Side-chain replacements in a minibinder against a Pelagibacter BPL/LPL catalytic domain-containing protein

A tyrosine, offering both an aromatic ring and a hydrogen-bonding hydroxyl, stands out at this site on the BPL/LPL catalytic domain-containing protein from Pelagibacter. It follows a glutamate and two isoleucines along one strand. All structures here are computed models, and every binding outcome is predicted from them rather than measured.

Target sequence: MKLKRFLFKKVKSTNNTAIRLINRGNDNGIISAEIQTKGKGQRTNKWISNKGNLFISLFFKINSKFSLKKITSTNLSILKKIISNQITEKIYIKLPNDILIGKKKVCGILQEIIYQNDHKYLIVGIGINIINCPNILNYPTTFLNNYSKKKINKIKIINKIKLNFEKKYKG

Starting binder, 67 residues: MKVTVIIEDKDGKKEKKEMEDDDFLEFAWKMAPVVLEAFIDDDNVTTVKVKDEDGNVIMRIRRIKKE

Co-folded model of the target and the binder:
């Protein structure tokens, strides 16, 4: 499988953009945005993401025997490996959606399943805190630049995510 | 771990179901069957949301129509 690239400067949510693209007949893709104005998964405070952090969604068809359990474990493991290569600190998966440095969230995913006629799609929304992090009451957050001596290249991370998902989901 | 499953139909009517599991390591694995059962069994269901204890949406399933 080769994911089509969809690049945006500003979106409400990359997951919502994926839904729109599916509805318009696209079978797969990776969506990246510089700014996301309505991040999903938050319930309490308005969170405005700025240009330095990573906001992407991947979408692709899945078959009827699809295991969400296996896919969640696989996707978090891919992200853990890619992120761990950027820093020296040990990172941890907090099921079902988070990757932590220590006890602080650095990455989150939100998976959505879209039924459209006879087709089923998986959307994997991914947020990675690179240059800053949101202030979430009672939920500690951090960002990658706090733990790296080198400037972290967002585009290289996006490319590694794309390639790893293409390799894992060939079909 | 304790989650709330919200099931919404075509008319916007919502139904809530709470799920609890002491096995915090396997939480995501156990929620997928519940979400799929609700969606497969009822064509009137348009959206299923799964929320954690803090109210964050951790999974969503939707029906959409092709434009």
């Amino acid at each position: 499988m080769k994911l089509k690239r969809f690049l945006f400067k500003k979106v409400k949510s990359t997951n919502n953009t994926a839904i729109r693209l599916i509805n318009r007949g696209n079978d797969n893709g990776i969506i990246s945005a510089e700014i996301q104005t309505k991040g999903k998964g938050q319930r309490t405070n308005k969170w405005i993401s700025n240009k330095g952090n990573l906001f992407i969604s991947l979408f692709f068809k899945i078959n009827s025997k699809f295991s969400l359990k296996k896919i969640t474990s696989t996707n978090l493991s891919i992200l853990k490996k890619i992120i761990s290569n950027q820093i020296t600190e040990k990172i941890y998966i907090k099921l079902p959606n988070d990757i932590l440095i220590g006890k602080k969230k650095v990455c989150g995913i939100l998976q959505e399943i879209i039924y459209q006629n006879d087709h089923k799609y998986l959307i994997v929304g991914i947020g990675i805190n690179i240059i800053n992090c949101p202030n979430i009451l009672n939920y500690p957050t951090t960002f990658l630049n706090n733990y790296s001596k080198k400037k972290i290249n967002k585009i290289k991370i996006i490319n590694k995510i794309k390639l790893n998902f293409e390799k894992k989901y060939k079909g | 771990m304790k989650v709330t499953v919200i099931i919404e139909d075509k008319d916007g009517k919502k139904e809530k179901k709470e799920m609890e599991d002491d096995d915090f390591l396997e939480f995501a694995w156990k929620m997928a069957p519940v979400v799929l059962e609700a969606f497969i069994d009822d064509d009137n269901v348009t959206t299923v949301k799964v929320k954690d204890e803090d109210g964050n949406v951790i999974m969503r399933i939707r029906r959409i129509k092709k434009e």

Each round applies replacements to the parent sequence, meaning the best binder so far.

In round 1, the Glu26→Thr, Trp29→Phe and Arg63→Val variant is likely to bind the target less avidly than the parent sequence. It removes a charge and shrinks an aromatic ring on the binder's first helix, and removes another charge on its fourth strand. Neither design has a reliably modelled placement, so contacts cannot explain the difference. The starting design stays.

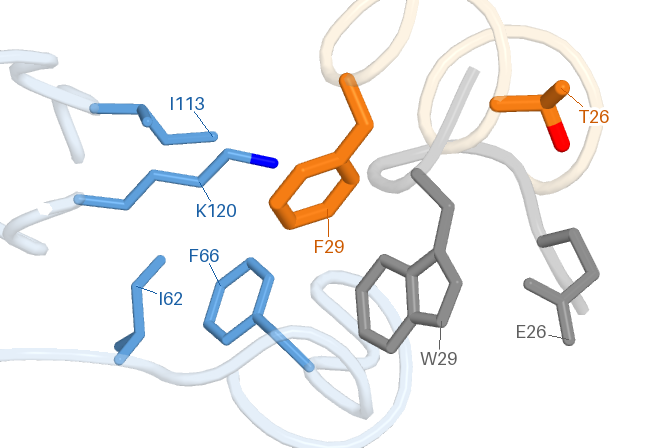
Trp29→Phe and Glu26→Thr near target Phe66, Ile113 and Lys120, with the old binder laid onto the new pose, old side chains gray, new ones orange and target residues blue. Here and below, any dashes link polar atoms that lie close in one sampled model; the text follows the consensus of the predictions, so the two can differ.

Round 2 brings Val34→Ala, Ile40→Asp and Met59→Leu, and the predicted hold on the target is tighter. The binder now takes a defined position. Asp40, on the helix, lies against target Tyr115 and hydrogen-bonds to it, which an isoleucine side chain cannot do. Leu59, on the fourth strand, makes a nonpolar contact with target Leu68, while Ala34 has no consistent partner. Asp40 and Leu59 are the plausible contributors, though neither is tested alone. All three carry forward.

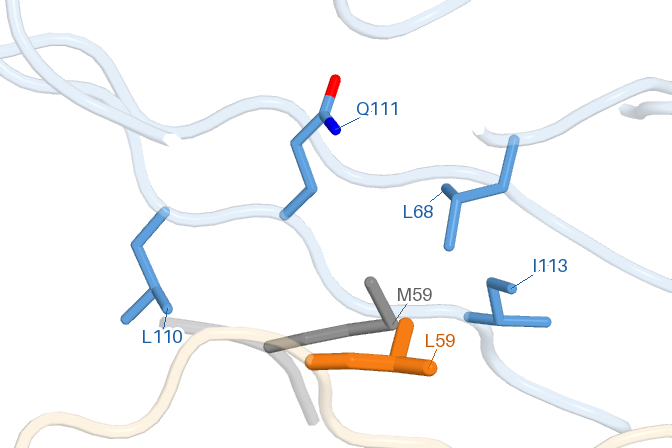
Met59→Leu among target Leu68, Leu110, Gln111 and Ile113.

According to the structural model, Asp40→Asn, Arg62→Asn and Lys65→Arg in round 3 decrease binding. In the parent sequence, Arg62 forms a salt bridge with target Glu112 and pairs its backbone with target Ile113 and Tyr115, joining strand to strand. Binder Lys65 only grazes target Asn23. The variant has no dependable placement and is dropped. Losing the charge at 40 or 62 may matter, but the effects cannot be separated.

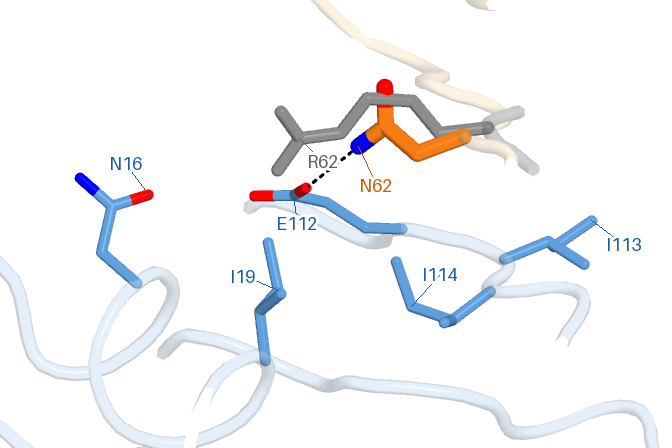
Arg62→Asn near target Ile19, Glu112, Ile113 and Ile114.

In round 4, the Leu36→Asn, Arg60→Lys and Arg63→Glu variant seems, in the model, to bind far less strongly than the parent sequence. Binder Arg60 normally rests on target Glu112 in a salt bridge, Arg63 lies against target Tyr115, and Leu36 brushes target Ile113 and Tyr115. Lysine keeps the charge but lacks arginine's broad guanidinium group, while the other replacements reverse a charge and make a nonpolar helix position polar. Any of these could explain why no clear complex emerges, and none is kept.

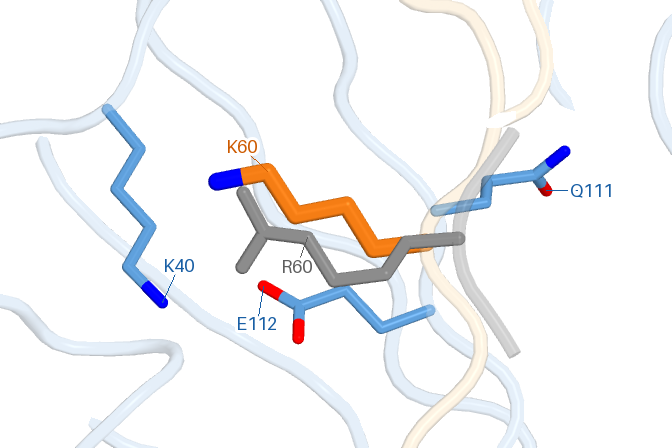
Arg60→Lys beside target Lys40, Gln111 and Glu112.

If we introduce Leu25→Asn, Asn56→His and Val57→Ile in round 5, we see tighter predicted binding. Where the binder's loop residue Asn56 has no lasting contact, His56 sits against target Arg43 and hydrogen-bonds to it. Asn25 only skims target Lys69 and Leu95, which leucine meets more fully, and Ile57 stays as marginal as valine near target Asn97 and Leu110. The histidine contact is the visible gain and a possible cause. All three enter the parent sequence.

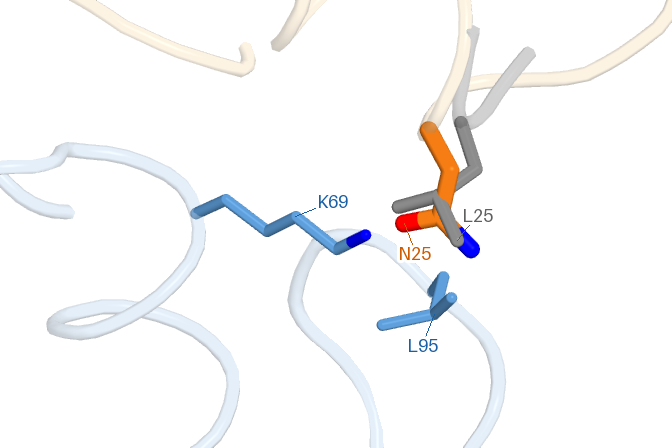
Leu25→Asn beside target Lys69 and Leu95.

In round 6, the Leu36→Glu, Ile58→Glu, Arg62→Leu and Glu67→Asp variant is predicted to bind far less avidly than the parent sequence. Beforehand, binder Leu36 contacts target Phe66, Ile58 covers target Pro96, Arg62 bridges to target Glu112, and Glu67 meets target Asn23. The variant cannot be placed with confidence and is discarded. Putting carboxylates against two nonpolar rings is a likely cost, since charged groups there would lose water without gaining a partner.

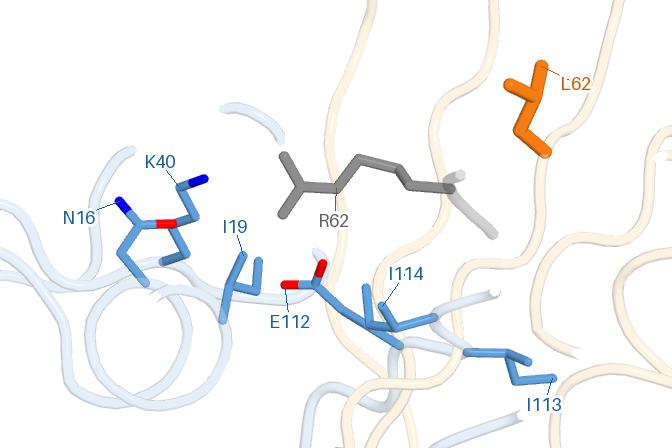
Arg62→Leu near target Ile19, Glu112 and Ile114, with the variant laid onto the earlier design's pose.

Round 7 brings His56→Glu, Arg63→Phe and Ile64→Met, and the predicted hold is looser. Binder Glu56 trades target Arg43 for a salt bridge with target Lys105 and a hydrogen bond to target Tyr139, but approaches the like charge of target Asp98. Phe63 still meets target Tyr115, and Met64 keeps target Ile114 while exchanging target Gln116 for Ile19. The binder shifts, gaining contacts through Trp29, Ala32 and Arg62 but losing Phe39's contact with target Tyr115 and Asp40's salt bridge with target Lys120. Those losses may outweigh the gains, and the parent sequence stands.

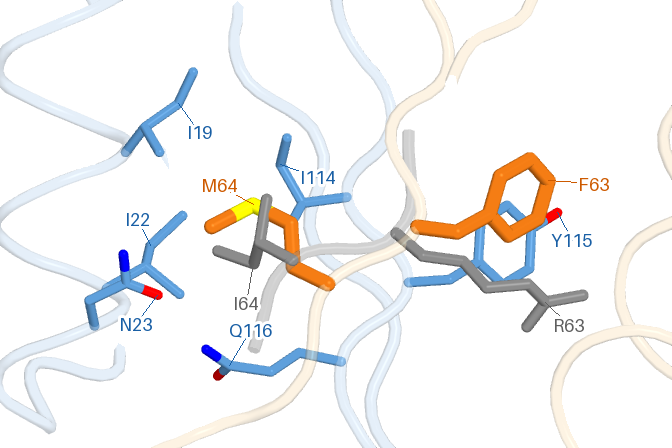
Ile64→Met and Arg63→Phe near target Ile19, Ile114, Tyr115 and Gln116.

According to the model, Ile57→Val, Arg62→Glu and Lys66→Val in round 8 decrease binding. Binder Glu62 preserves the backbone pairing but loses the salt bridge with target Glu112, and an acid probably suits that neighbour poorly. Val66 gives up lysine's contact with target Gln116, Val57 remains peripheral, and the binder moves on the target. These replacements are set aside.

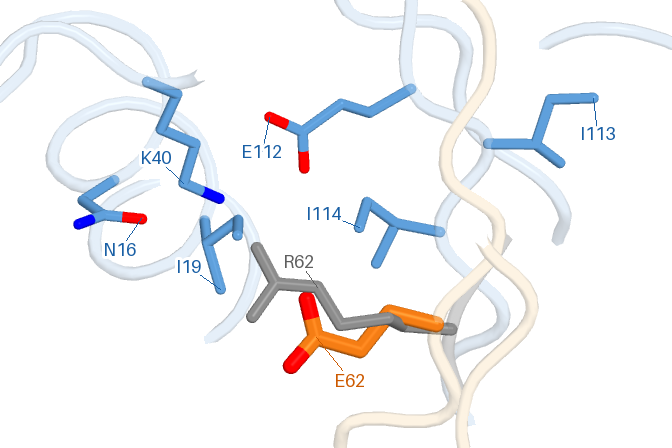
Arg62→Glu near target Lys40, Glu112 and Ile114.

In round 9, the modelled Asn25→Leu, Leu36→Ile, Phe39→Met and Ile58→Leu variant appears to bind more strongly than the parent sequence. The restored Leu25 settles against target Lys69, Thr72 and Leu95. Nearby, binder Phe24 gains target Leu68 and Thr72, and binder Ala28 also reaches Leu68. Ile36, Met39 and Leu58 keep their predecessors' target partners, respectively Phe66, Tyr115 and Pro96. Broader nonpolar contact may explain the gain, although round 5 improves with the opposite replacement at 25, so that leucine cannot simply take the credit. All four are retained.

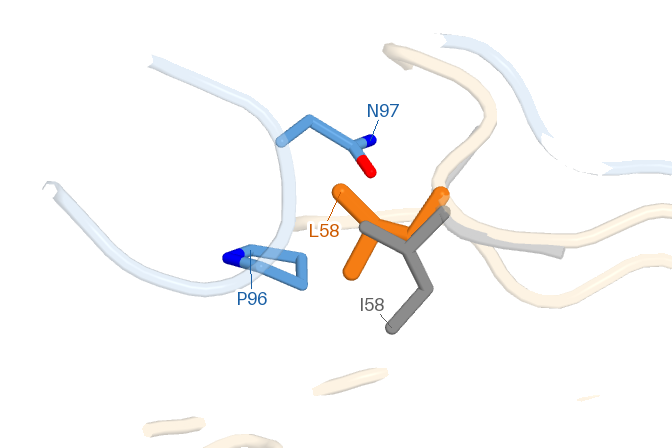
Ile58→Leu beside target Pro96 and Asn97.

If we introduce Leu59→Arg, Arg60→Tyr and Arg62→Leu in round 10, we see far looser predicted binding. A charged side chain replaces the leucine resting on target Leu68, and both arginines that pair with target Glu112 disappear. No reliable arrangement remains, plausibly because a nonpolar contact and the charge pairing are disrupted together. The parent sequence is unchanged.

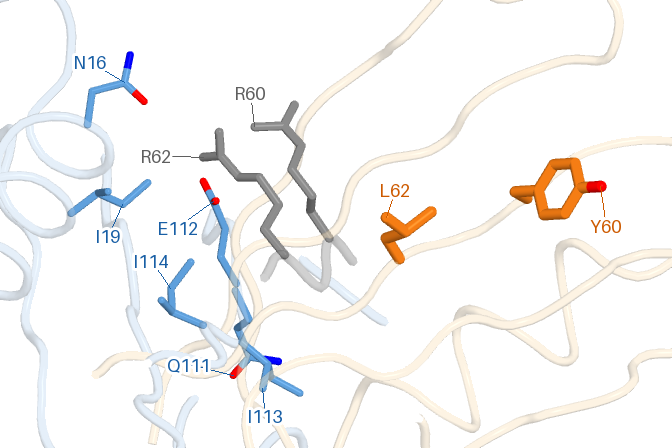
Arg62→Leu and Arg60→Tyr near target Gln111, Glu112 and Ile114, with the variant laid onto the earlier design's pose.

In round 11, the Arg62→Leu and Ile64→Leu variant is expected to bind more avidly than the parent sequence. Binder Leu62 surrenders the salt bridge with target Glu112, keeps the backbone pairing and adds a nonpolar contact with target Ile114. Leu64 holds target Ile114 and Gln116 and meets target Asn23 in place of Ile19. Binder Leu25 leaves target Thr72, and Asp40 no longer presses on target Tyr115. Both replacements carry forward. The large setbacks of rounds 6 and 10, which also contain Leu62, therefore probably involve its companions, and binder Arg60 may be partner enough for target Glu112.

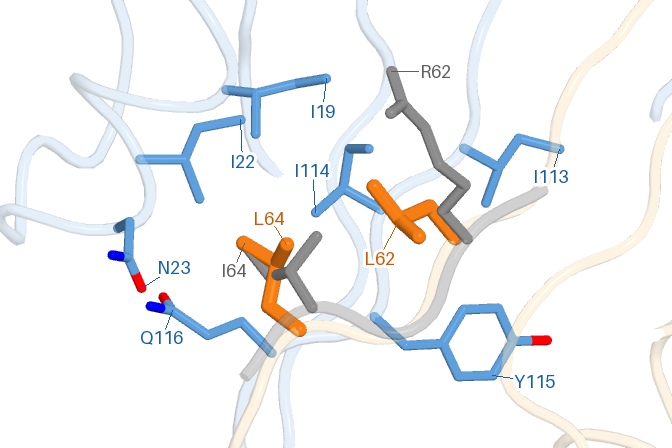
Ile64→Leu and Arg62→Leu near target Ile19, Asn23, Ile114 and Gln116.

Round 12 brings Asp40→Glu, His56→Asn, Leu58→Ile and Leu64→Val, and the predicted hold is far looser. Binder Glu40 keeps the salt bridge with target Lys120 but touches target Tyr115 without a hydrogen bond. Ile58 stays on target Pro96 yet lacks the backbone hydrogen bond Leu58 makes to target Asn97, and the shorter Val64 loses target Asn23 and Gln116. Asn56 engages target Gln42 and Arg43, whereas His56 by now has no stable partner. Small changes in length and branching seem to add up, and the variant is dropped.

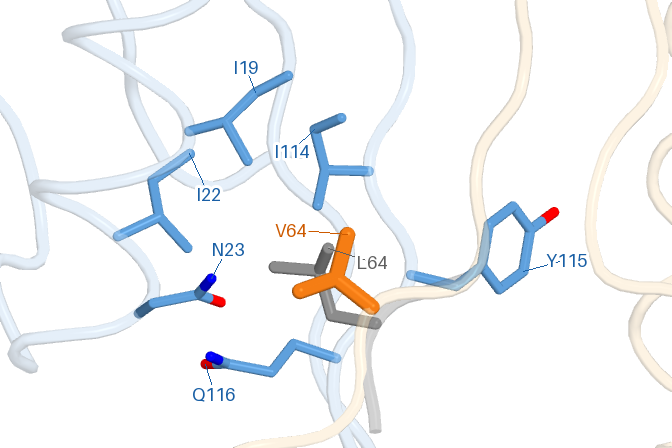
Leu64→Val near target Asn23, Ile114 and Gln116.

According to the model, Phe24→Trp, Arg63→Lys and Lys65→Phe in round 13 greatly decrease binding. Binder Phe24 spans target Leu68 and Pro96, but the bulkier Trp24 retains only Pro96. Lys63 still meets target Tyr115, and Phe65 merely brushes target Asn23 and Gln116. Binder Met39 loses target Tyr115, although Ile36 gains target Tyr115 and Lys120, and Glu26 bridges to target Lys69. These mixed changes do not readily explain so large a decline. None is adopted.

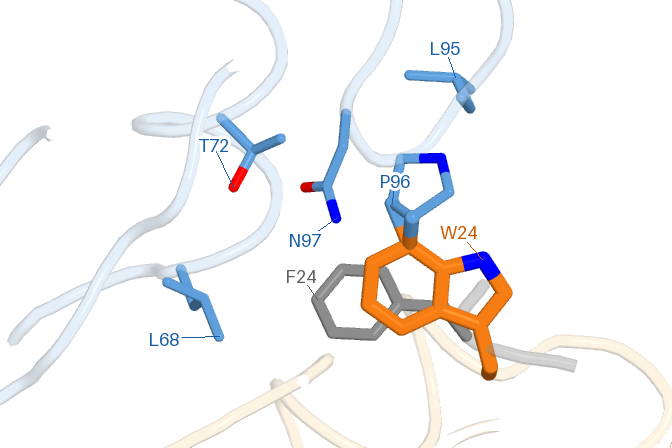
Phe24→Trp near target Leu68, Thr72 and Pro96.

In round 14, the modelled Ala32→Glu, Ile57→Thr and Ile61→Met variant seems to bind about as strongly as the parent sequence. Binder Glu32 keeps alanine's contact with target Leu68, hydrogen-bonds to its backbone and reaches target Ser67, while binder Met1 gains target Pro96. Met61 keeps target Ile113 but loses Tyr115, and Thr57 stays peripheral. Gains and losses may cancel, and the parent sequence remains.

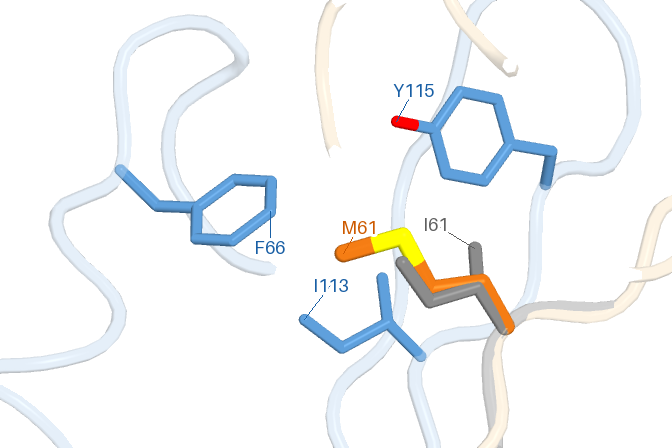
Ile61→Met among target Phe66, Ile113 and Tyr115.

If we introduce Lys17→Tyr, Ala32→Ile and Glu67→Asn in round 15, we see tighter predicted binding. Binder Ile32 offers target Leu68 a larger nonpolar side chain than alanine, and binder Trp29 now joins it there. Position 17, on the binder's second strand, has no regular contact before or after, and Asn67 gains only a light touch on target Asn23 and Gln116. Better coverage of Leu68 is a reasonable inference. All three are kept.

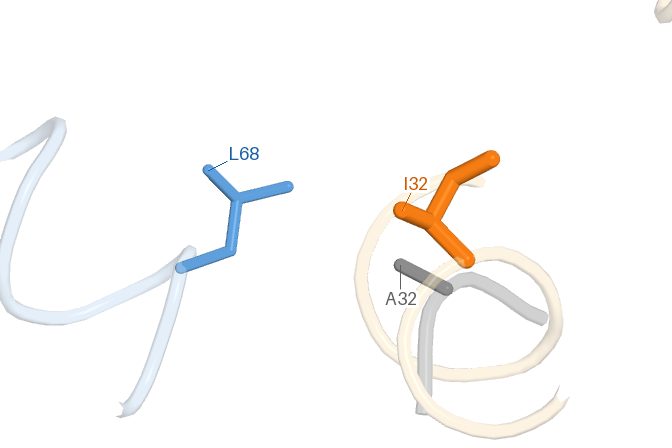
Ala32→Ile beside target Leu68.

In round 16, the Pro33→Gly variant is predicted to bind more avidly than the parent sequence. Neither residue consistently touches the target, and binder Ile32 loses its contact with target Leu68, so contacts do not explain the gain from this lone replacement. Proline lacks the backbone amide hydrogen used in helical bonding, and its removal may let the helix settle differently. Gly33 is kept.

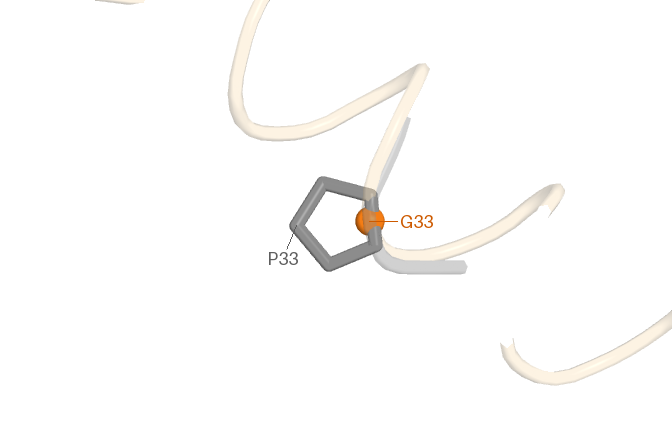
Pro33→Gly in the binder, with no target residue close enough to be drawn.

The round 16 design is the best overall, with a confidently modelled interface and far better predicted binding than the start.

Final sequence: MKVTVIIEDKDGKKEKYEMEDDDFLEFAWKMIGAVIEAMDDDDNVTTVKVKDEDGHILLRILRLKKN

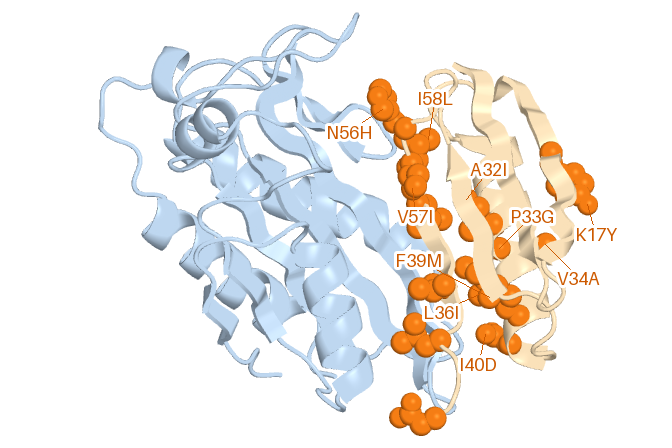
The whole final complex, with the target pale blue, the binder pale orange and side chains that differ from the start as orange spheres.

The predictions favor a binder whose residues 60, 62 and 64 pair their backbone with target Gln111, Ile113 and Tyr115. Along this stretch they favor arginine at 60 for target Glu112, and leucines at 58 for target Pro96, at 59 for target Leu68, and at 62 and 64 for target Ile114. Target Tyr115 is surrounded by binder Met39, Ile61 and Arg63, with a short acid at 40 reaching both that tyrosine and target Lys120. On the helix, nonpolar Leu25, Trp29 and Ile36 cover target Leu95, Leu68 and Phe66, respectively, and glycine is preferred to proline at 33.

The predictions disfavor polar residues at binder position 36, charges at 58 or 59, an acid at 62, tryptophan at 24, valine at 64, and replacing Asp40, Arg60 or Arg63. These cautions come from grouped replacements, and only the preference at 33 is isolated.